The target is a GNAT-family acetyltransferase protein from Propionispira arboris; enzymes of this family typically transfer an acetyl group from acetyl-CoA to a substrate. The sequence used may be a single domain of it.

Target sequence: MDCDYPKVDKMMNDLHLLHVKGCPEFHKDTEHIYSEQAYIELLQNNQNICLIAEEKNIVVGFCFASIKQIQNACMIEQQIGYIESLYVIPECRKNGFGKELLQYVEKTLAGLDIQYLNLVVWDFNKKAIEFYENMRFVSQRHMYTKKI

The binder is a 94-residue miniprotein.

Starting binder sequence: MRIRQNNKFLKYFLISILIKIIRRREEEEEMSEEEEEEGKKLFEEAKKVDPNDEEGLIKLAEKLQNYIKKIGDGDEFAKFYIKEFIQDPFFKKQ

Modelled complex:
């Protein structure tokens, strides 16, 4: 898993570039989202679900999720799953690999009696919104922005 | 397609499943004293497994699977998930 850093780094940068193009007012262009050390530390957190997808010994995608504890006076105290990132290389889209990665996370969380899986998708990313709606996600809340 | 997973989480998951099974069966009084002691020993063993030791993780998963089978637990999801992990060709190469 540590040896996958070059491939994961490239995929994360490709995913980030999509955000730089779609919402440049909030995303800076950078070559590395994680240093190799930060990536290794990500893998060492036992509350992080870090998945690498391979097809014919080629890395074709990843999903990084985390378990978060809701702990405050106003909310039901429970653990929730959170999708940090999900990416499949363009050549392998439409093969169901994104669905398989997401379902793996869902099954894992169900095994821990976690009932909810949350994520954030930027409005410009219509394909991601469509994918998650097809996977039965519903809108929970909205974040509004206004330039002043 | 084949999915690989970080070992730190896998260890956490296996321990969490074991705790879940023990607590549920204790609450329902479905465990003999012998089965309860075996589960506690397996839990202490599990805590000591180095997550960087992939063979150790495979052995832990096999012991947990055998324990679940022995006590006749009906948690089909835990049985299925652990079985898929043990049968992953990447880990069986070891």

The site on the target combined an exposed strand edge, N48 to E55, with a helical face running from F97 to L112. Next to the strand lay a polar stretch, Q44 to Q47, and beyond the helix came D113. The binder laid its first strand, residues 2 to 5, along the target's strand, while its first helix carried F9, Y12, F13 and K20 across the apolar patch formed by I49, T108 and L112. Its fourth helix added contacts near K107 and G111. Every structure here is a model, and each change in binding is a prediction model's estimate of the interface, not a laboratory measurement.

The first mutant carried R2->K on the binder's edge strand. R2 paired with the target's E54 through its backbone and also formed a salt bridge with that residue's acidic side chain. Predicted affinity was essentially unchanged, so the template stayed as it was. K2 kept the backbone pairing, but its salt bridge no longer appeared. The side-chain charge pair probably contributed little here.

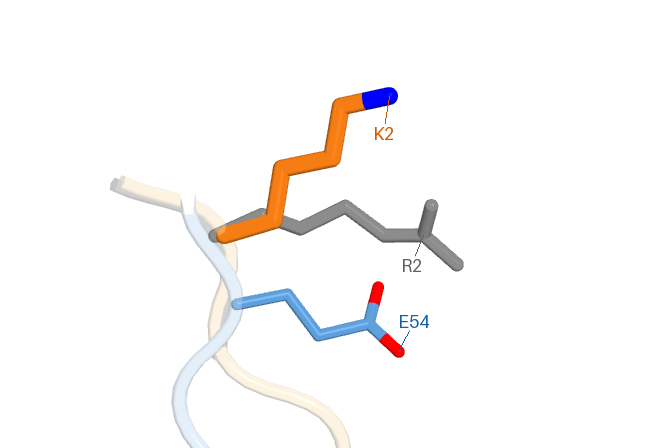
Close-up of R2->K beside the target's E54, with the old side chain in gray, the new one in orange and the target in blue. The close-ups each come from a single predicted structure, whose polar contacts are dashed; the description keeps to bonds found in a majority of the models.

Next came K8->A, at the start of the binder's first helix. The K8 side chain hydrogen-bonded to both the backbone and the side chain of the target's Q44, and it also rested against Q44 and N46. This mutant was a better predicted binder, and A8 entered the template. The alanine still touched Q44 and N46 but made neither hydrogen bond. The contacts alone don't explain a gain; one possible reason is that a small side chain fits this polar stretch without having to hold a long, charged one in place.

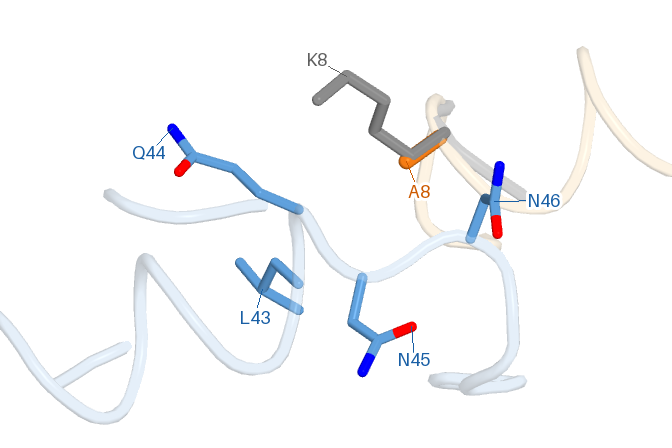
Close-up of K8->A with the target's L43, Q44, N45 and N46.

Three replacements were then made together: F9->S and K20->Y on the first helix, and F80->M on the fourth. F9 filled an apolar pocket lined by the target's N48, I49, I67, T108 and L112. K20 formed a salt bridge with D113 and hydrogen-bonded to the backbone of G111, while F80 had no lasting contact with the target. The modelled interaction became far weaker, and the template was kept. The model could no longer place the binder with confidence, so no new contacts can be read. Losing a large aromatic ring at position 9 is a plausible cause, but the three changes can't be separated.

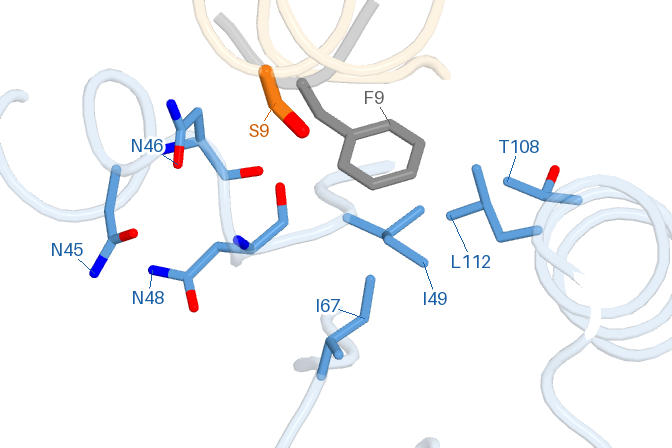
Close-up of F9->S, laid onto the earlier design's pose, with the target's N45, N46, N48, I49, I67, T108 and L112.

D75->N changed a loop residue of the binder that had no lasting contact with the target. The mutant was predicted to bind about as well as the template, which therefore stayed in place. N75 made no contact either. Nearby, K20 shifted from the backbone of G111 towards L112 but retained its salt bridge with D113. Removing a charge away from the interface apparently mattered little.

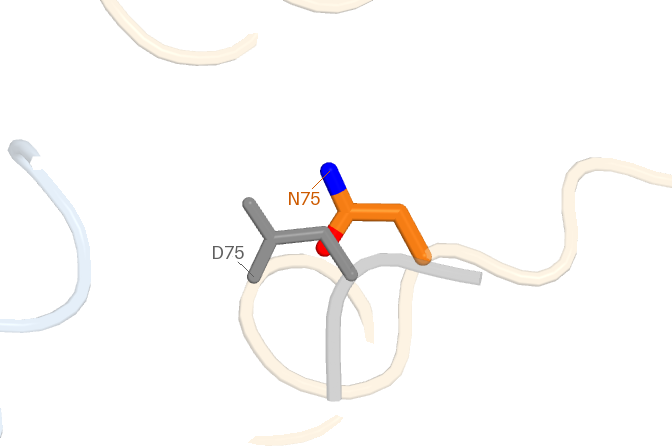
Close-up of D75->N, where no target residue is close enough to be drawn.

The following mutant combined Y12->S, K20->L, Y81->F and F91->E. Y12 lay against the target's N46 and Q47, K20 made its polar contacts with G111 and D113, and Y81 touched Y104. F91 made no lasting contact. Together these replacements were expected to reduce affinity, and none was carried forward. S12 reached only N46, L20 exchanged the salt bridge for contact with L112, and F81 lost Y104, although F85 gained T108. The loss of an aromatic ring and of a charge pair may both have contributed, but the combination doesn't show which mattered.

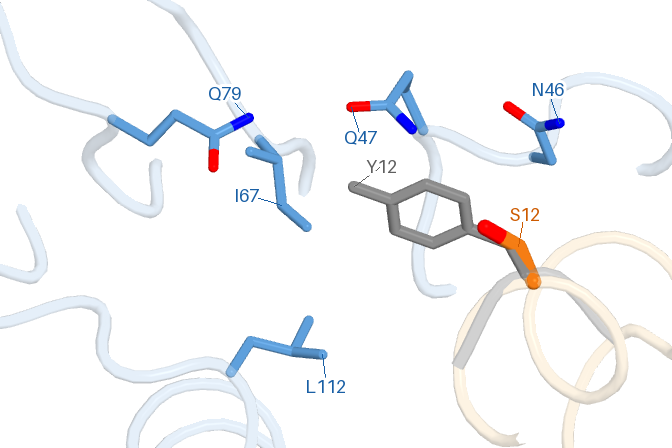
Close-up of Y12->S with the target's N46, Q47, I67, Q79 and L112.

Another group of four followed: R4->Q, F9->K, F13->L and F77->Y. R4 paired with the backbone of I52, lay against its side chain and formed salt bridges with the target's D4 and E54. F9 occupied the apolar pocket, F13 covered T108, G111 and L112, and F77 touched A110. Predicted affinity fell sharply, so the template was unchanged. Once more the binder had no reliable placement. A lysine is poorly suited to the apolar surroundings of F9, which may explain part of the loss, though the other three replacements remain possible contributors.

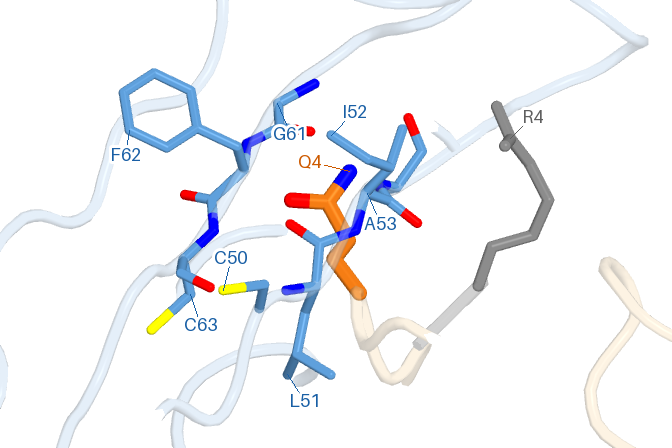
Close-up of R4->Q, laid onto the earlier design's pose, with the target's C50, L51, I52, A53, G61, F62 and C63.

M1->L, Q5->V, F77->G and Y81->F were introduced together. The binder's M1 touched A53, F97 and E100 and made a backbone hydrogen bond to E55. Q5 lay on L51 and hydrogen-bonded to Y104, F77 met A110, and Y81 met Y104. The modelled interaction got stronger, and all four replacements joined the template. L1 kept F97, E100 and the bond to E55; V5 kept L51 without the bond to Y104; G77 made only slight contact with G111; and F81 touched nothing on the target. I3 also gained contact with E100. An apolar V5 suits L51, but the gain can't be assigned to any one of the four.

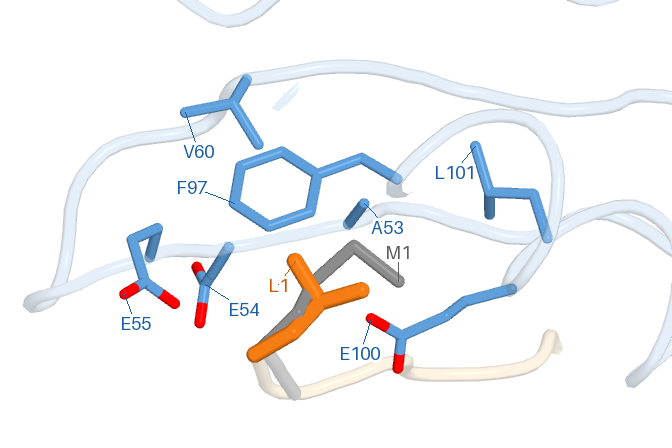
Close-up of M1->L with the target's A53, E54, E55, V60, F97, E100 and L101.

N6->Y was a single replacement where the binder's strand leads into its first helix. The N6 side chain hydrogen-bonded to the target's backbone at L43, N48 and C50, and the residue also paired with C50 through its own backbone. The replacement was expected to hurt binding badly, and N6 was retained. Y6 preserved the backbone pairing and found new partners in D2, D4, Y39 and I52, yet its side chain no longer bonded to the target's backbone. Those bonds from a compact amide were probably worth more than the extra contacts of a bulky ring.

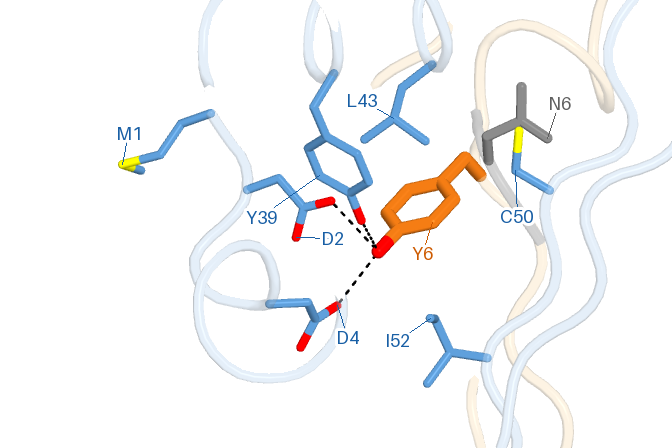
Close-up of N6->Y with the target's M1, D2, D4, Y39, L43, C50 and I52.

The next mutant joined R2->E, I3->K and F85->M. R2 paired with E54 through its backbone, I3 covered L51, E100, L101 and Y104, and F85 touched Y104. It was a better predicted binder than the template, which now took on all three replacements. K3 still lay along L51, L101 and Y104 and added a salt bridge with E100. M85 kept Y104, and the binder's E84 gained a salt bridge with K107. On the other side, E2 sat near the like-charged E54, and R4 lost its salt bridges with D4 and E54. New pairings with E100 and K107 may have outweighed these losses, but the contributions remained mixed.

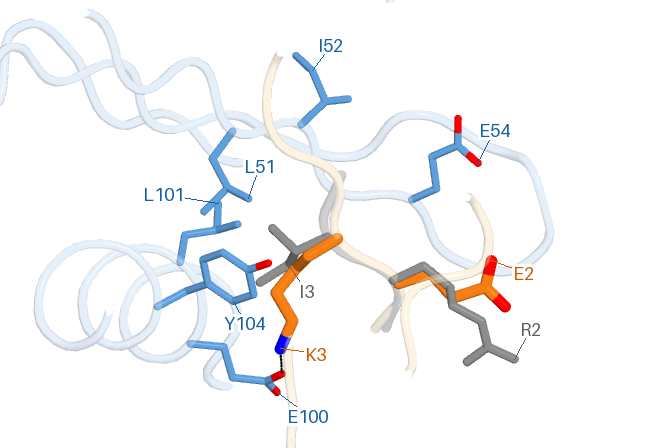
Close-up of I3->K and R2->E with the target's L51, I52, E54, E100, L101 and Y104.

K3->I then reversed one of those changes by itself. K3 held the salt bridge with E100 and lay against L51, L101 and Y104. The prediction barely moved, and the template kept K3. I3 gave up the charge pair but touched E100 as well as the same three neighbours. Apolar contact probably made up for the lost charge, so the previous gain can't be credited to lysine at this position alone.

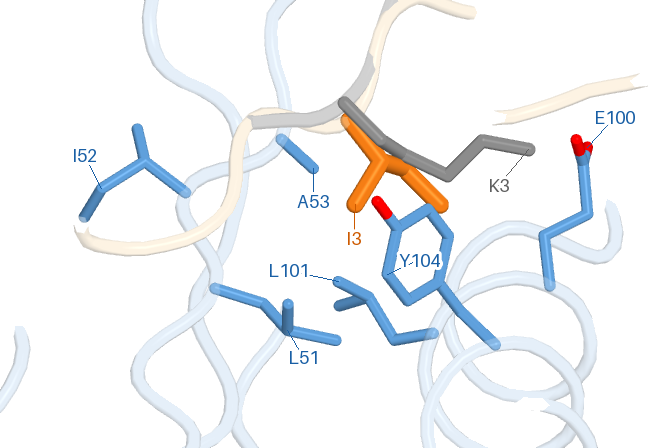
Close-up of K3->I with the target's L51, I52, A53, E100, L101 and Y104.

L10->A altered a first-helix residue with no lasting contact with the target. Even so, the mutant was a poorer predicted binder, and L10 stayed. A10 made no contact either; R4 regained its salt bridge with D4, while F80 lost T108. The smaller side chain may have loosened packing within the binder, though the target contacts can't confirm that.

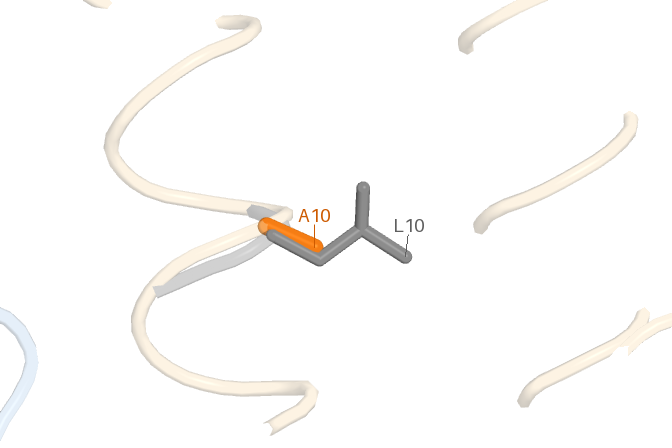
Close-up of L10->A, where no target residue is close enough to be drawn.

K3->I returned alongside I21->V, E84->N and D88->N. K3 and E84 formed salt bridges with E100 and K107 respectively, D88 hydrogen-bonded to Y104, and I21 had no lasting target contact. Predicted affinity fell, leaving the template unchanged. I3 kept its apolar contacts, but N84 and N88 held nothing on the target. R4 recovered its salt bridges with D4 and E54, evidently without making up the difference. Since K3->I alone was neutral, the loss more likely came from the other replacements or their combination, with the missing charge on E84 one candidate.

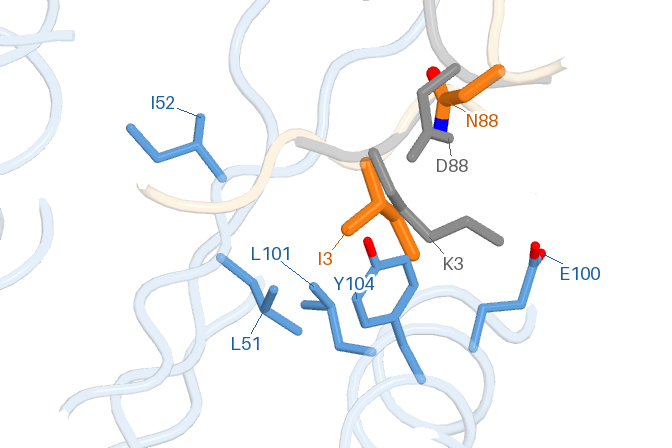
Close-up of K3->I and D88->N with the target's L51, I52, E100, L101 and Y104.

A further mutant paired K3->I with K20->L and I68->M. K3 made the contacts already described, K20 bridged to D113 and bonded to the backbone of G111, and I68 lay out of contact with the target. This combination, too, was expected to reduce affinity, and it was not adopted. L20 touched L112 but could not replace the charge pair with D113, a likely though unproven reason for the decline. M68 made no target contact, and its share is unknown.

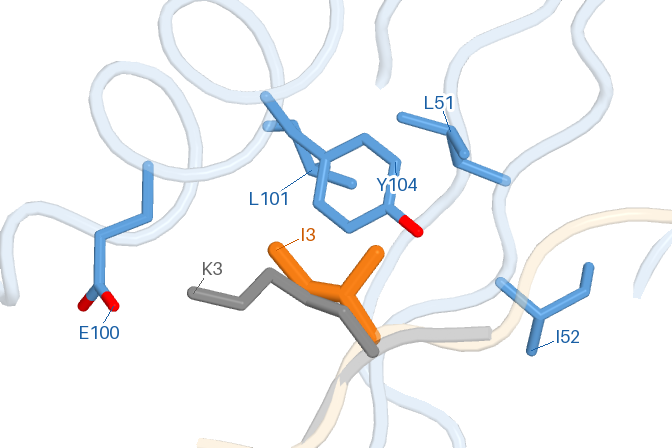
Close-up of K3->I with the target's L51, I52, E100, L101 and Y104.

R4->M, F9->Y, S16->E and M85->I were combined next. R4 paired with the backbone of I52 and lay against the target's M1; F9 covered I49, T108 and L112; S16 only grazed L112; and M85 touched Y104. The mutant was a far poorer predicted binder, and the template was retained. The model again gave no dependable placement. Tyrosine keeps the ring of F9 but adds a polar hydroxyl, which may not suit that apolar pocket; the other three changes prevent a firm assignment.

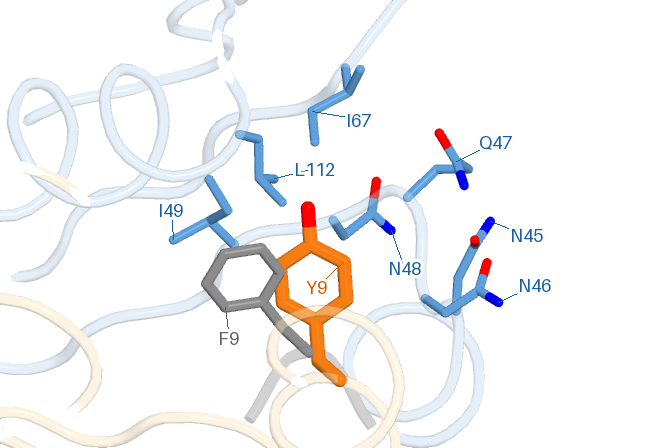
Close-up of F9->Y with the target's N45, N46, Q47, N48, I49, I67 and L112.

Finally, K3->I was joined by Y12->S, I21->V and E84->N. Y12 lay against N46 and L112, K3 and E84 held their salt bridges, and I21 made no lasting contact. The modelled interaction weakened, so the template remained. S12 kept N46 but lost L112, N84 lost K107, and F13 no longer touched G111. The smaller, more polar side chain at position 12 may have cost apolar contact, but the loss of the E84 charge pair came with it.

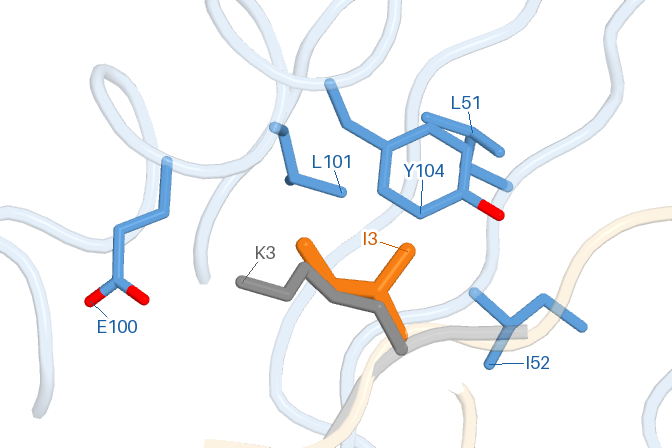
Close-up of K3->I with the target's L51, I52, E100, L101 and Y104.

The best design overall was therefore the mutant that brought in E2, K3 and M85, on top of A8, L1, V5, G77 and F81. It was a far better predicted binder than the starting design, with a confidently modelled interface.

Final binder sequence: LEKRVNNAFLKYFLISILIKIIRRREEEEEMSEEEEEEGKKLFEEAKKVDPNDEEGLIKLAEKLQNYIKKIGDGDEGAKFFIKEMIQDPFFKKQ

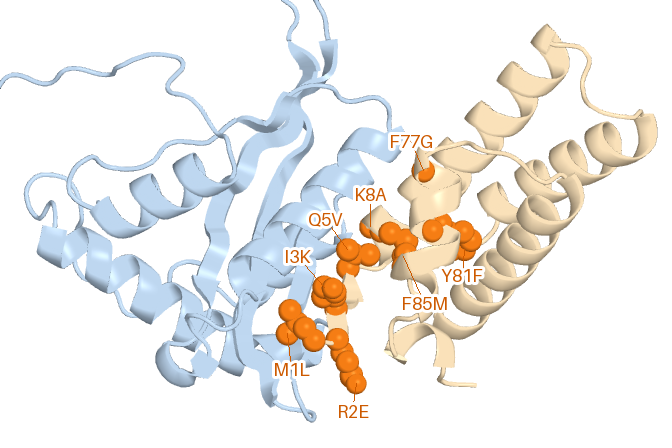
The whole final complex, with the target in pale blue, the binder in pale orange and the side chains that differ from the start as orange spheres.

For this target, the predictions favor a binder strand paired with the target's E54, I52 and C50, followed by a helix that covers I49, T108 and L112. The clearest requirement is N6: a compact amide that bonds to the target's exposed backbone, where a bulky tyrosine was strongly disfavored. Position 8 favors a small alanine over lysine, and L10 is worth keeping although it doesn't touch the target. Position 3 accepts either lysine or isoleucine, and position 2 tolerates lysine in place of arginine, with glutamate also present in the best design.

Other lessons are less certain because edits came together. F9 should probably stay phenylalanine, since serine, lysine and tyrosine each appeared only in mutants with large predicted losses. Y12, K20 and E84 also look worth preserving, for contact with L112 and for charge pairs with D113 and K107. At positions 1 and 5, the apolar leucine and valine belong to a favorable combination, as does glycine at 77. The main things to avoid are polar groups in the F9 pocket, bulk in place of N6, and the assumption that every added contact or salt bridge will improve predicted binding.